The chemical problem at this site was a mostly helical surface on which hydrophobic side chains sat among many carboxylates. A binder had to cover the greasy parts without burying a charge that had no partner. The target was a DUF1871 domain-containing protein from Acinetobacter, possibly just one domain of it, and the binder was a nanobody. Nothing was measured at the bench: structures were predicted, and every effect was judged from a computed rating of the interface.

Target: MSEDPRADQFIEEIRNALIQIWDPKGVAKKPDLHDEYDDYLELILDHFEEESACADRIADLLLAIEQEDFKQKRSDQAAKQAGHAIWQAFERFIA

Starting nanobody: QVQLQESGGGLVQPGGSLRLSCAASGTGVKISLLGWYRQAPGKERELVASILGIGITLYAESVEGRFTISRDNVKNTLYLQMNSLKPEDTAMYYCRDFVSNSWGQGTQVTVSS

Predicted starting complex, target first:
């Protein structure tokens, strides 16, 4: 019987991209706060249902979260890098 | 807090079929990545199938072609259609929400000749 870890790895890779790449609240070096972005996992997962889903659409979602939830100026570089990493994680998940 | 409740298990002869359901409830956001696991006596719990959204599915090799995972977003319910059942499919079947790491209490499937 083989165990298929792809779904767990996918979730963890998204979480790591949010903490280590996007990190608008600066919690990467604060292990006690590494659940700070967990509420956004479902929002990100919901975007993969869209026909137009891609790295850029994920980045747009992250920028919208920055504006709506954190009241910050957008961080295009970090959001784009995280969106790319999350999309690559998705491609590994479905491979 | 996500709560999951399985149903639909039972006793069936080899070659038979069952359909399992998992009703999801709770507050908050959509539950997008769900799966079915099973655990036979004396064995480790194993992934049977997972679904992202309504159409992105993955299956364990031992069940591919026989089982179909699906969901109804309106009823917030996950399904597992199990066809061509074999005695080795005998197990407690659990549904799981991967994001919250929530599990149901399980439903027993017994395939006996």
């Amino acid at each position: 019987m083989s165990e298929d870890p792809r779904a767990d790895q996918f979730i963890e890779e998204i979480r790591n991209a949010l903490i280590q790449i996007w990190d608008p609240k600066g919690v990467a070096k604060k292990p006690d706060l590494h659940d700070e972005y967990d509420d956004y996992l479902e929002l990100i997962l919901d975007h993969f249902e869209e026909e137009s889903a891609c790295a850029d659409r994920i980045a747009d979602l992250l920028l919208a979260i920055e504006q709506e939830d954190f009241k910050q100026k957008r961080s295009d570089q970090a959001a784009k890098q995280a969106g790319h990493a999350i999309w690559q994680a998705f491609e590994r998940f479905i491979a | 807090q996500v709560q999951l409740q399985e149903s639909g298990g039972g006793l069936v002869q080899p070659g038979g079929s069952l359909r399992l359901s998992c009703a999801a409830s709770g507050t908050g956001v959509k539950i997008s990545l769900l799966g079915w696991y099973r655990q036979a006596p004396g064995k480790e719990r194993e992934l049977v199938a997972s679904i992202l959204g309504i159409g992105i599915t993955l299956y364990a090799e031992s069940v591919e072609g026989r089982f179909t995972i699906s969901r109804d977003n309106v009823k917030n319910t996950l399904y597992l259609q199990m066809n061509s059942l074999k005695p080795e499919d005998t197990a407690m079947y659990y549904c799981r929400d991967f994001v919250s790491n929530s599990w149901g209490q399980g439903t027993q499937v017994t395939v006996s000749s």

Numbering runs sequentially along each chain, not by an antibody scheme. Mutations were always in the nanobody, and "the parent" means the best design up to that round.

## Round 1

Serine 32 to proline in CDR1 came with valine 99 to leucine in CDR3. Ser32 had hydrogen-bonded to target Glu42 and touched Leu45, while Val99 lay against target Leu41 and Glu42. The pair ranked far worse, with no reliable pose. Proline lacks both a hydroxyl and a backbone NH, which may have undone the hydrogen bonding.

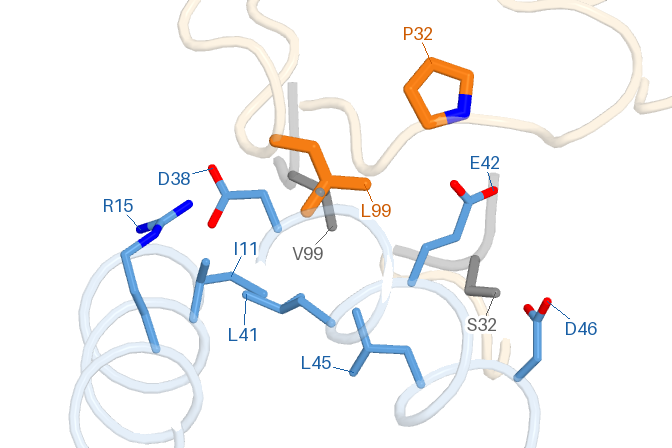
Serine 32 to proline and valine 99 to leucine near target Leu41, Glu42 and Leu45, with old side chains gray, new ones orange and target residues blue. Throughout, dashed lines are the polar contacts of just the one model drawn; the description keeps to bonds found in a majority of the models.

## Round 2

Phenylalanine 98 to histidine and valine 99 to aspartate changed CDR3 where it met target Ala7, Asp8, Leu41 and Glu42. The predicted loss was large, and placement became uncertain. Asp99 would plausibly have been repelled by target Glu42.

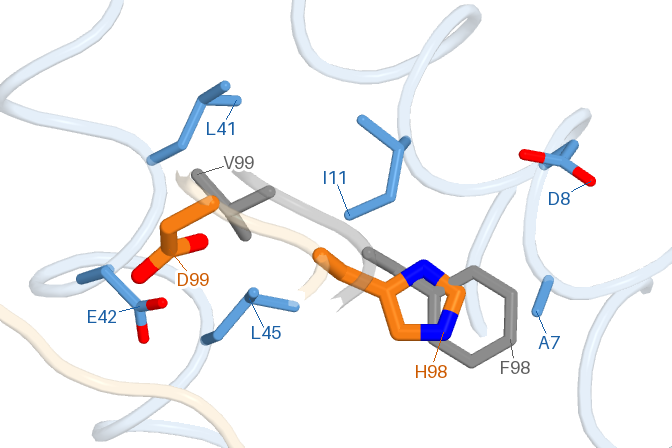
Phenylalanine 98 to histidine and valine 99 to aspartate, overlaid on the parent's pose near target Ala7, Asp8 and Glu42.

## Round 3

Lysine 30 to arginine accompanied serine 32 to glycine. Lys30 had salt-bridged to target Asp46 and Glu49, and Ser32 had bonded to target Glu42. This variant underperformed in silico and had no dependable pose. Arginine kept the charge, leaving its different shape or the missing serine side chain as suspects.

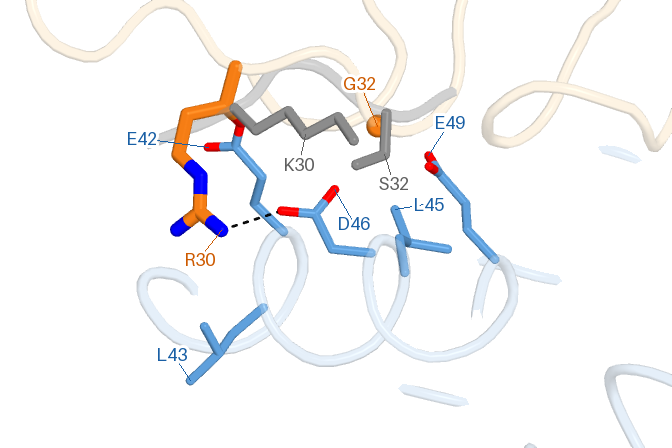
Lysine 30 to arginine and serine 32 to glycine near target Glu42, Asp46 and Glu49.

## Round 4

Isoleucine 31 to arginine was paired with valine 99 to isoleucine. Ile31 had only grazed target Glu42, whereas Val99 rested on it and on Leu41. The ranking was essentially unchanged, so the parent stayed. Arg31 also just grazed Glu42, and Ile99 added target Asp38 and Leu45. More contact brought no predicted benefit.

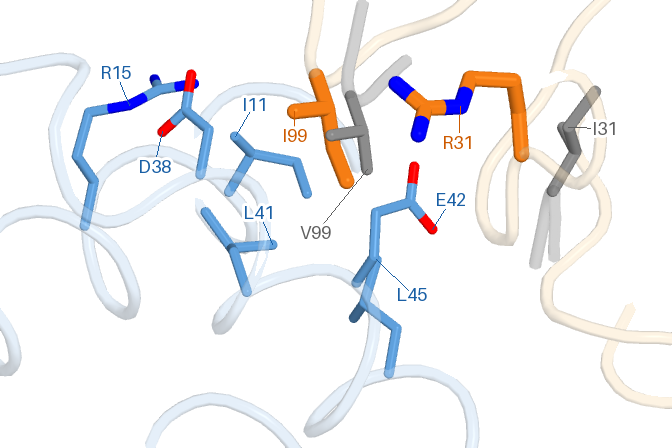
Isoleucine 31 to arginine and valine 99 to isoleucine near target Asp38, Glu42 and Leu45.

## Round 5

Leucine 33 to lysine altered a contact with target Ile11, and aspartate 97 to glutamine removed a negative charge near target Glu42. Together they ranked far worse, without a trustworthy pose. Putting a charge against hydrophobic Ile11 may have outweighed any relief of repulsion.

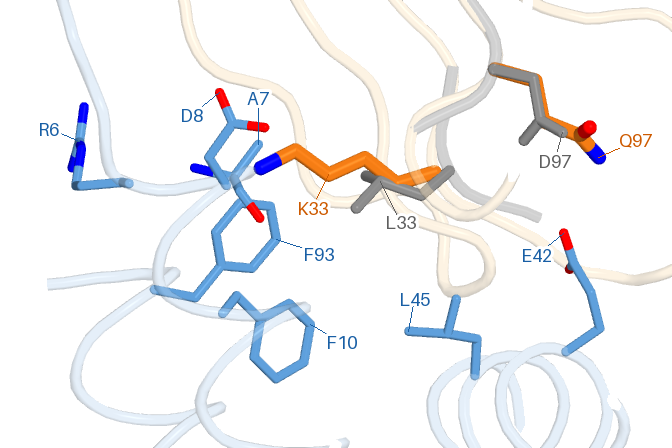
Leucine 33 to lysine and aspartate 97 to glutamine, overlaid on the parent's pose near target Ala7, Phe10 and Glu42.

## Round 6

Next came leucine 52 to valine and arginine 96 to glycine. Leu52, in CDR2, had nestled among target Leu45, Phe48, Phe90 and Phe93, and Arg96 had salt-bridged to target Asp8. A large predicted loss followed, and the pose was unresolved. Valine may have underfilled the hydrophobic patch, while glycine could not pair with Asp8.

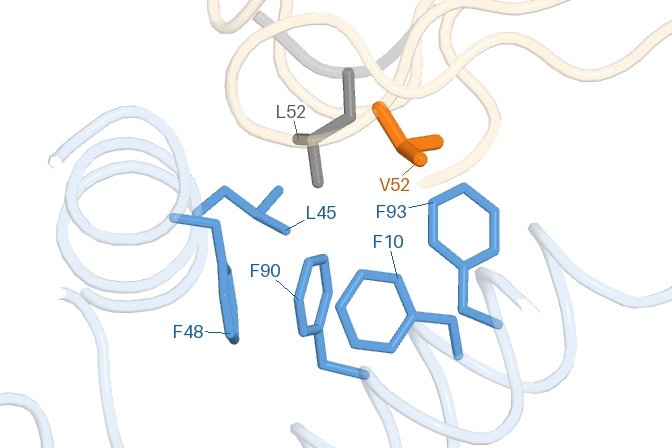
Leucine 52 to valine, overlaid on the parent's pose among target Leu45, Phe48, Phe90 and Phe93.

## Round 7

Serine 50 to glycine and isoleucine 54 to valine trimmed CDR2 residues that had merely brushed target Phe93 and Glu49, respectively. The variant badly underperformed in silico and could not be placed reliably. Such faint contacts did not explain the drop.

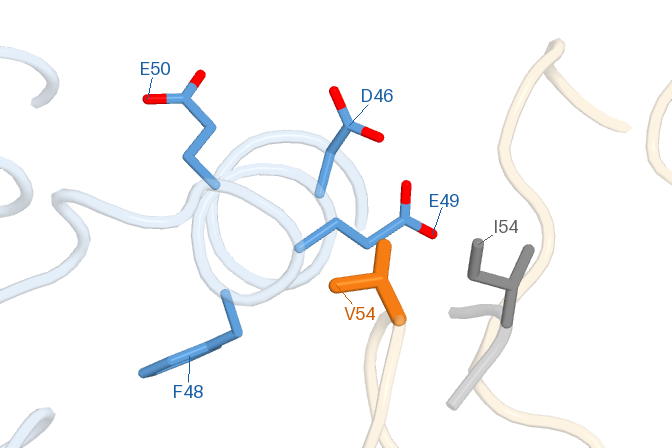
Isoleucine 54 to valine, overlaid on the parent's pose near target Phe48 and Glu49.

## Round 8

Serine 32 to tyrosine and leucine 33 to tryptophan enlarged neighbors that had met target Glu42, Leu45 and Ile11. The result ranked far worse, and no credible pose emerged. Two big rings probably crowded this part of the interface.

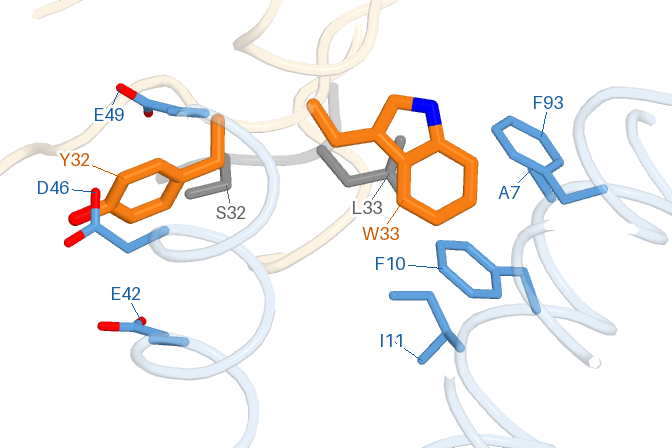
Serine 32 to tyrosine and leucine 33 to tryptophan near target Ile11 and Glu42.

## Round 9

Isoleucine 31 to arginine returned, now with leucine 58 to glutamate. Ile31 had skimmed target Glu42, and Leu58 had leaned on target Arg6 and Phe93. This combination outperformed in silico and became the parent. Arg31 now packed against Glu42 and formed a salt bridge with it, while Glu58 sat near the like charge of target Asp4. The bridge plausibly helped, but Arg31 had not made it in round 4, so neither mutation could take sole credit.

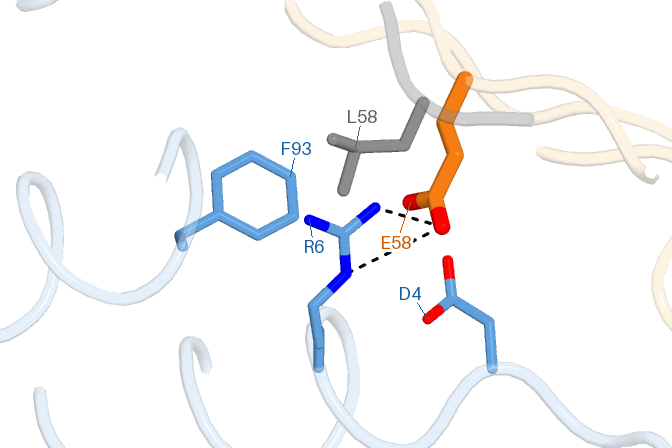
Leucine 58 to glutamate near target Asp4, Arg6 and Phe93.

## Round 10

Isoleucine 56 to phenylalanine was combined with threonine 57 to alanine. Ile56 had touched target Phe90, and Thr57 had no lasting contact. The pair gave a predicted gain and was carried forward. Phe56 spread across target Glu49, Phe90 and Ile94, and Val99 picked up target Ile11. The ring probably covered the hydrophobic patch more fully, though Ala57, still out of contact, could have acted indirectly.

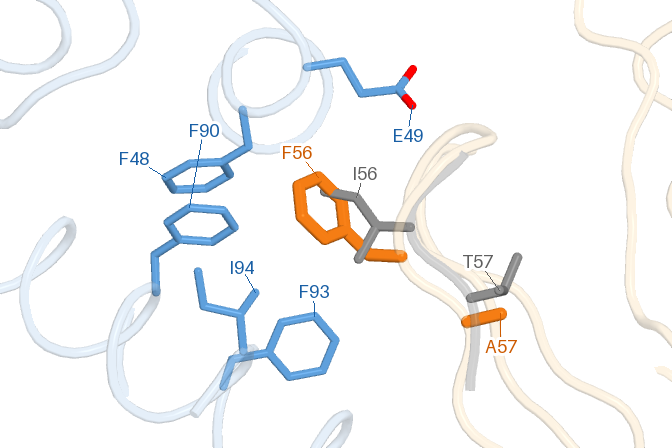
Isoleucine 56 to phenylalanine and threonine 57 to alanine near target Glu49, Phe90 and Ile94.

## Round 11

Glycine 53 to asparagine came with phenylalanine 98 to lysine. Gly53 had scarcely reached target Glu49, while Phe98 lay on target Ala7 and Asp8. The design ranked far worse and lacked a settled pose. Lysine may have been a poor substitute for the ring's packing, or position 53 may have needed glycine's flexibility.

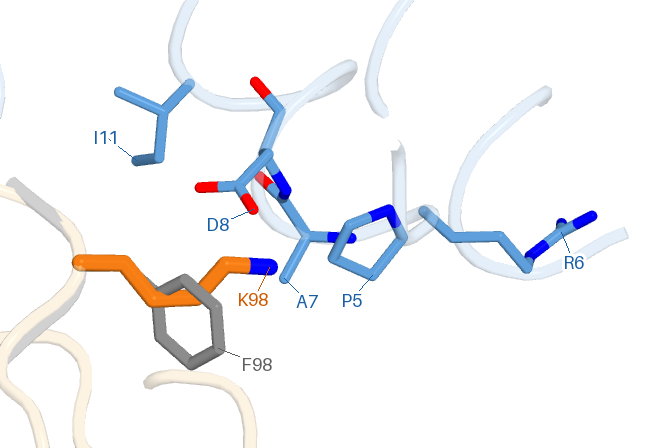
Phenylalanine 98 to lysine, overlaid on the parent's pose near target Ala7, Asp8 and Ile11.

## Round 12

Serine 32 to leucine joined isoleucine 54 to valine. In this parent, Ser32 touched target Leu45 and made a backbone hydrogen bond to Glu42, and Ile54 made one to target Glu49. The outcome was a predicted loss. Leu32 kept those contacts and added target Asp46, but Val54 and Gly55 lost their bonds to Glu49, and Glu58 lost a salt bridge that the parent had with target Arg6. CDR2 had apparently loosened.

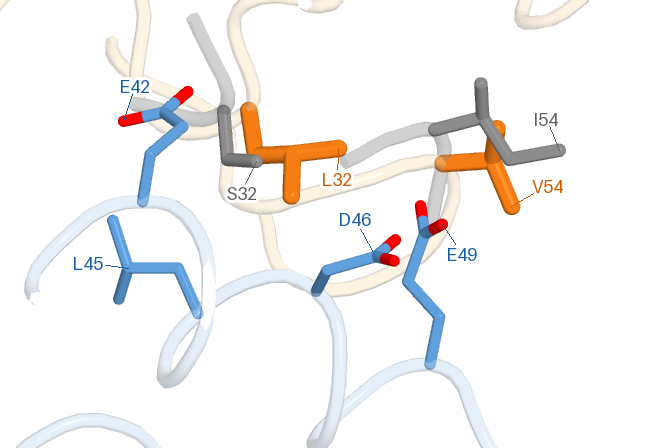
Serine 32 to leucine and isoleucine 54 to valine near target Glu42, Asp46 and Glu49.

## Round 13

Glycine 53 to proline and phenylalanine 98 to tyrosine changed a faint contact with target Glu49 and the ring on target Ala7 and Asp8. They ranked worse. The pose shifted, with Pro53 meeting target Phe93 and Tyr98 hydrogen-bonding to target Asp4. Leu52 left target Leu45 and Phe48, which probably cost more than the new contacts returned.

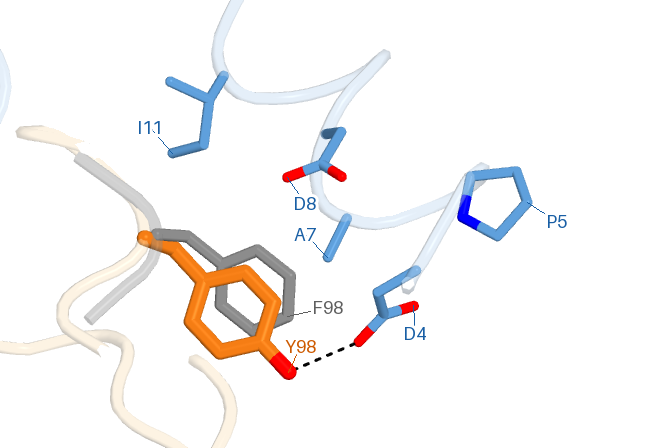
Phenylalanine 98 to tyrosine near target Asp4, Ala7 and Ile11.

## Round 14

Glutamate 58 to alanine and arginine 96 to valine replaced the salt-bridge partners of target Arg6 and Asp8, respectively. The variant underperformed heavily in silico. Ala58 touched target Pro5, and Val96 made no persistent contact. Losing both charge pairs was the likely cause, though their shares could not be separated.

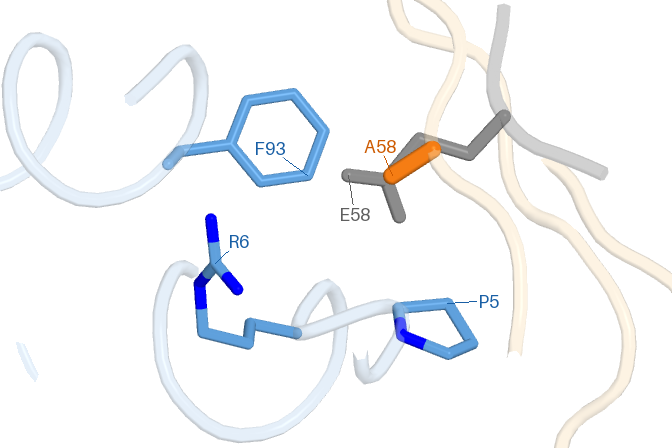
Glutamate 58 to alanine near target Pro5, Arg6 and Phe93.

## Round 15

Leucine 52 to lysine, at the target's hydrophobic patch, was paired with arginine 96 to lysine, opposite target Asp8. The predicted loss was severe, with no convincing pose. Position 96 stayed positive, so a charge among the target's phenylalanines seemed the likelier problem.

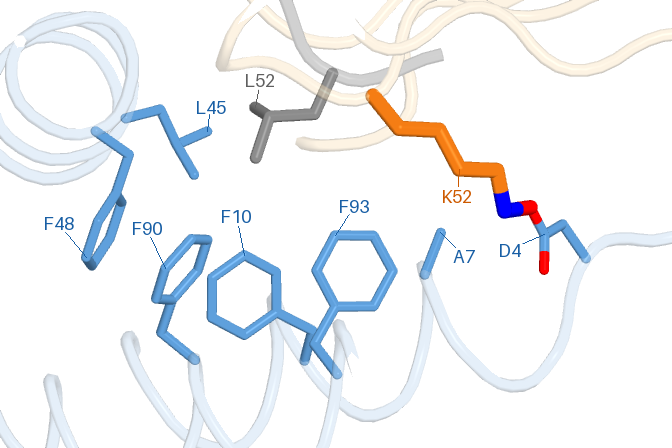
Leucine 52 to lysine near target Leu45, Phe48, Phe90 and Phe93.

## Round 16

Serine 32 to glycine was tried with valine 99 to isoleucine. Ser32 had engaged target Glu42 and Leu45, while Val99 touched target Ile11, Asp38 and Glu42 and backbone-bonded to Arg15. This ranked far worse. Gly32 lost the Glu42 bond, and Lys30 lost its bridge to target Asp46. Ile99 exchanged Ile11 for target Leu41 and Leu45. Ile99 had been tolerated in round 4, which pointed toward glycine loosening CDR1, although the parent differed.

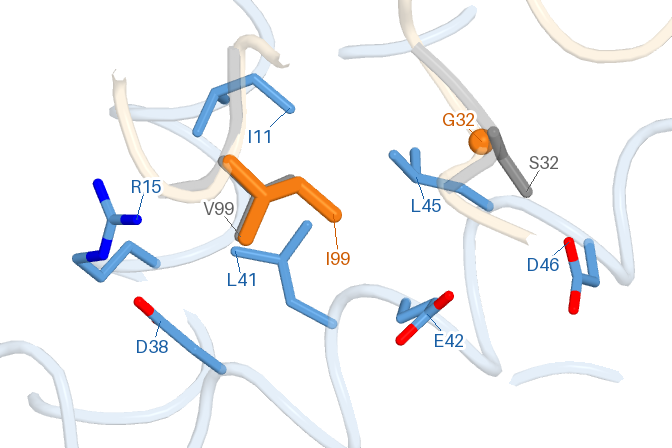
Serine 32 to glycine and valine 99 to isoleucine near target Arg15, Glu42 and Leu45.

## Round 17

Serine 32 to lysine and leucine 52 to aspartate put charges on two residues that had touched target Leu45. The pair fell far below the parent, and its placement was unreliable. Burying a carboxylate beside the target's phenylalanines would probably have been especially costly.

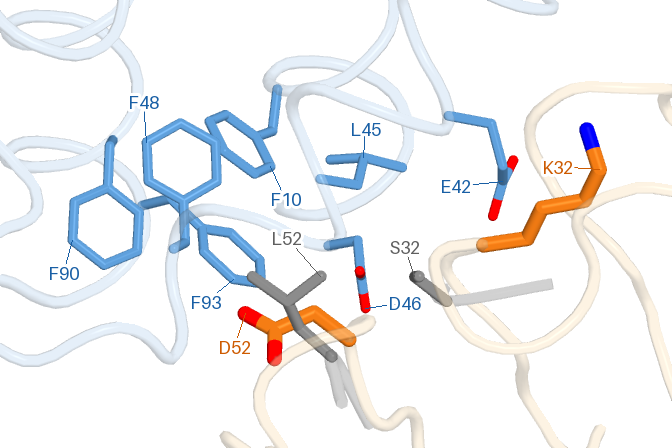
Serine 32 to lysine and leucine 52 to aspartate, overlaid on the parent's pose near target Glu42, Leu45 and Phe48.

## Round 18

Serine 32 to tyrosine, beside target Glu42 and Leu45, came with glutamate 58 to tryptophan, opposite target Arg6. The predicted loss was again large, leaving no firm pose. Tyrosine may have crowded the helix, and tryptophan could not keep the salt bridge.

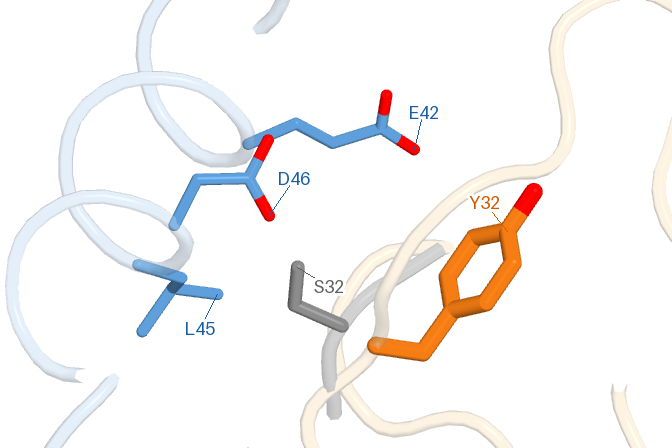
Serine 32 to tyrosine near target Glu42, Leu45 and Asp46.

## Round 19

Serine 32 to glycine accompanied glycine 53 to valine. Ser32 had met target Glu42 and Leu45, and Gly53 had hardly touched target Glu49. The variant underperformed in silico. Gly32 kept the backbone bond, but Val53 now lay on Leu45, which both position 32 and Leu52 had left. Valine may have displaced a better-fitting arrangement.

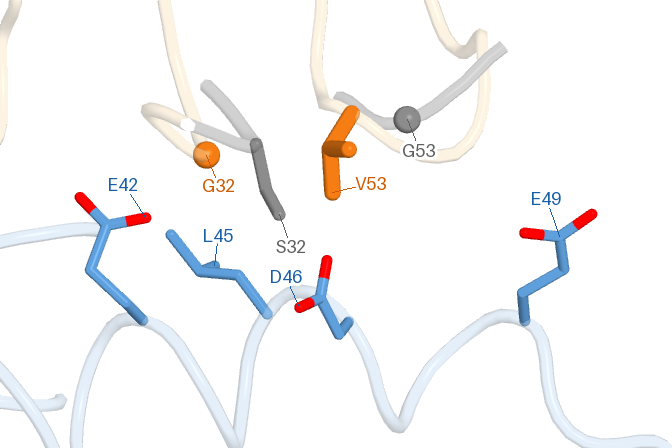
Serine 32 to glycine and glycine 53 to valine near target Glu42, Leu45 and Glu49.

## The resulting design

The best design came from round 10 and carried Arg31, Phe56, Ala57 and Glu58. It ranked far better than the start, with a confidently predicted interface.

Final nanobody: QVQLQESGGGLVQPGGSLRLSCAASGTGVKRSLLGWYRQAPGKERELVASILGIGFAEYAESVEGRFTISRDNVKNTLYLQMNSLKPEDTAMYYCRDFVSNSWGQGTQVTVSS

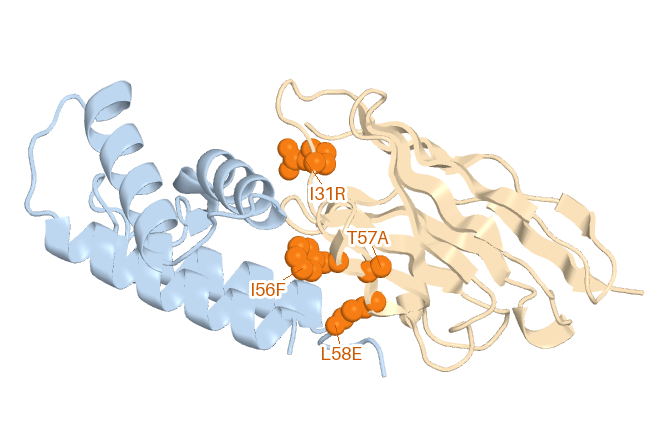
The final complex, with the target pale blue, the nanobody pale orange and the side chains that differ from the start as orange spheres.

The predictions favored hydrophobic cover for target Leu45, Phe48, Phe90, Phe93 and Ile94, supplied by nanobody Leu52 and an aromatic ring at 56. Nanobody Leu33, Phe98 and Val99 covered a second area around target Ala7 and Ile11. Around these patches, the favored design matched charges: nanobody Lys30, Arg31 and Arg96 paired with target Asp46, Glu42 and Asp8, and nanobody Glu58 with target Arg6. Its backbone also hydrogen-bonded to target Glu42 from Ser32, to Glu49 from Ile54 and Gly55, and to Arg15 from Val99.

Because mutations came in pairs, individual preferences remained inferences. Still, the predictions favored keeping nanobody Ser32 and Gly53, and avoiding charges at the packing positions 33, 52, 98 and 99, bulky rings at 32 and 33, and the loss of salt bridges from 58 and 96.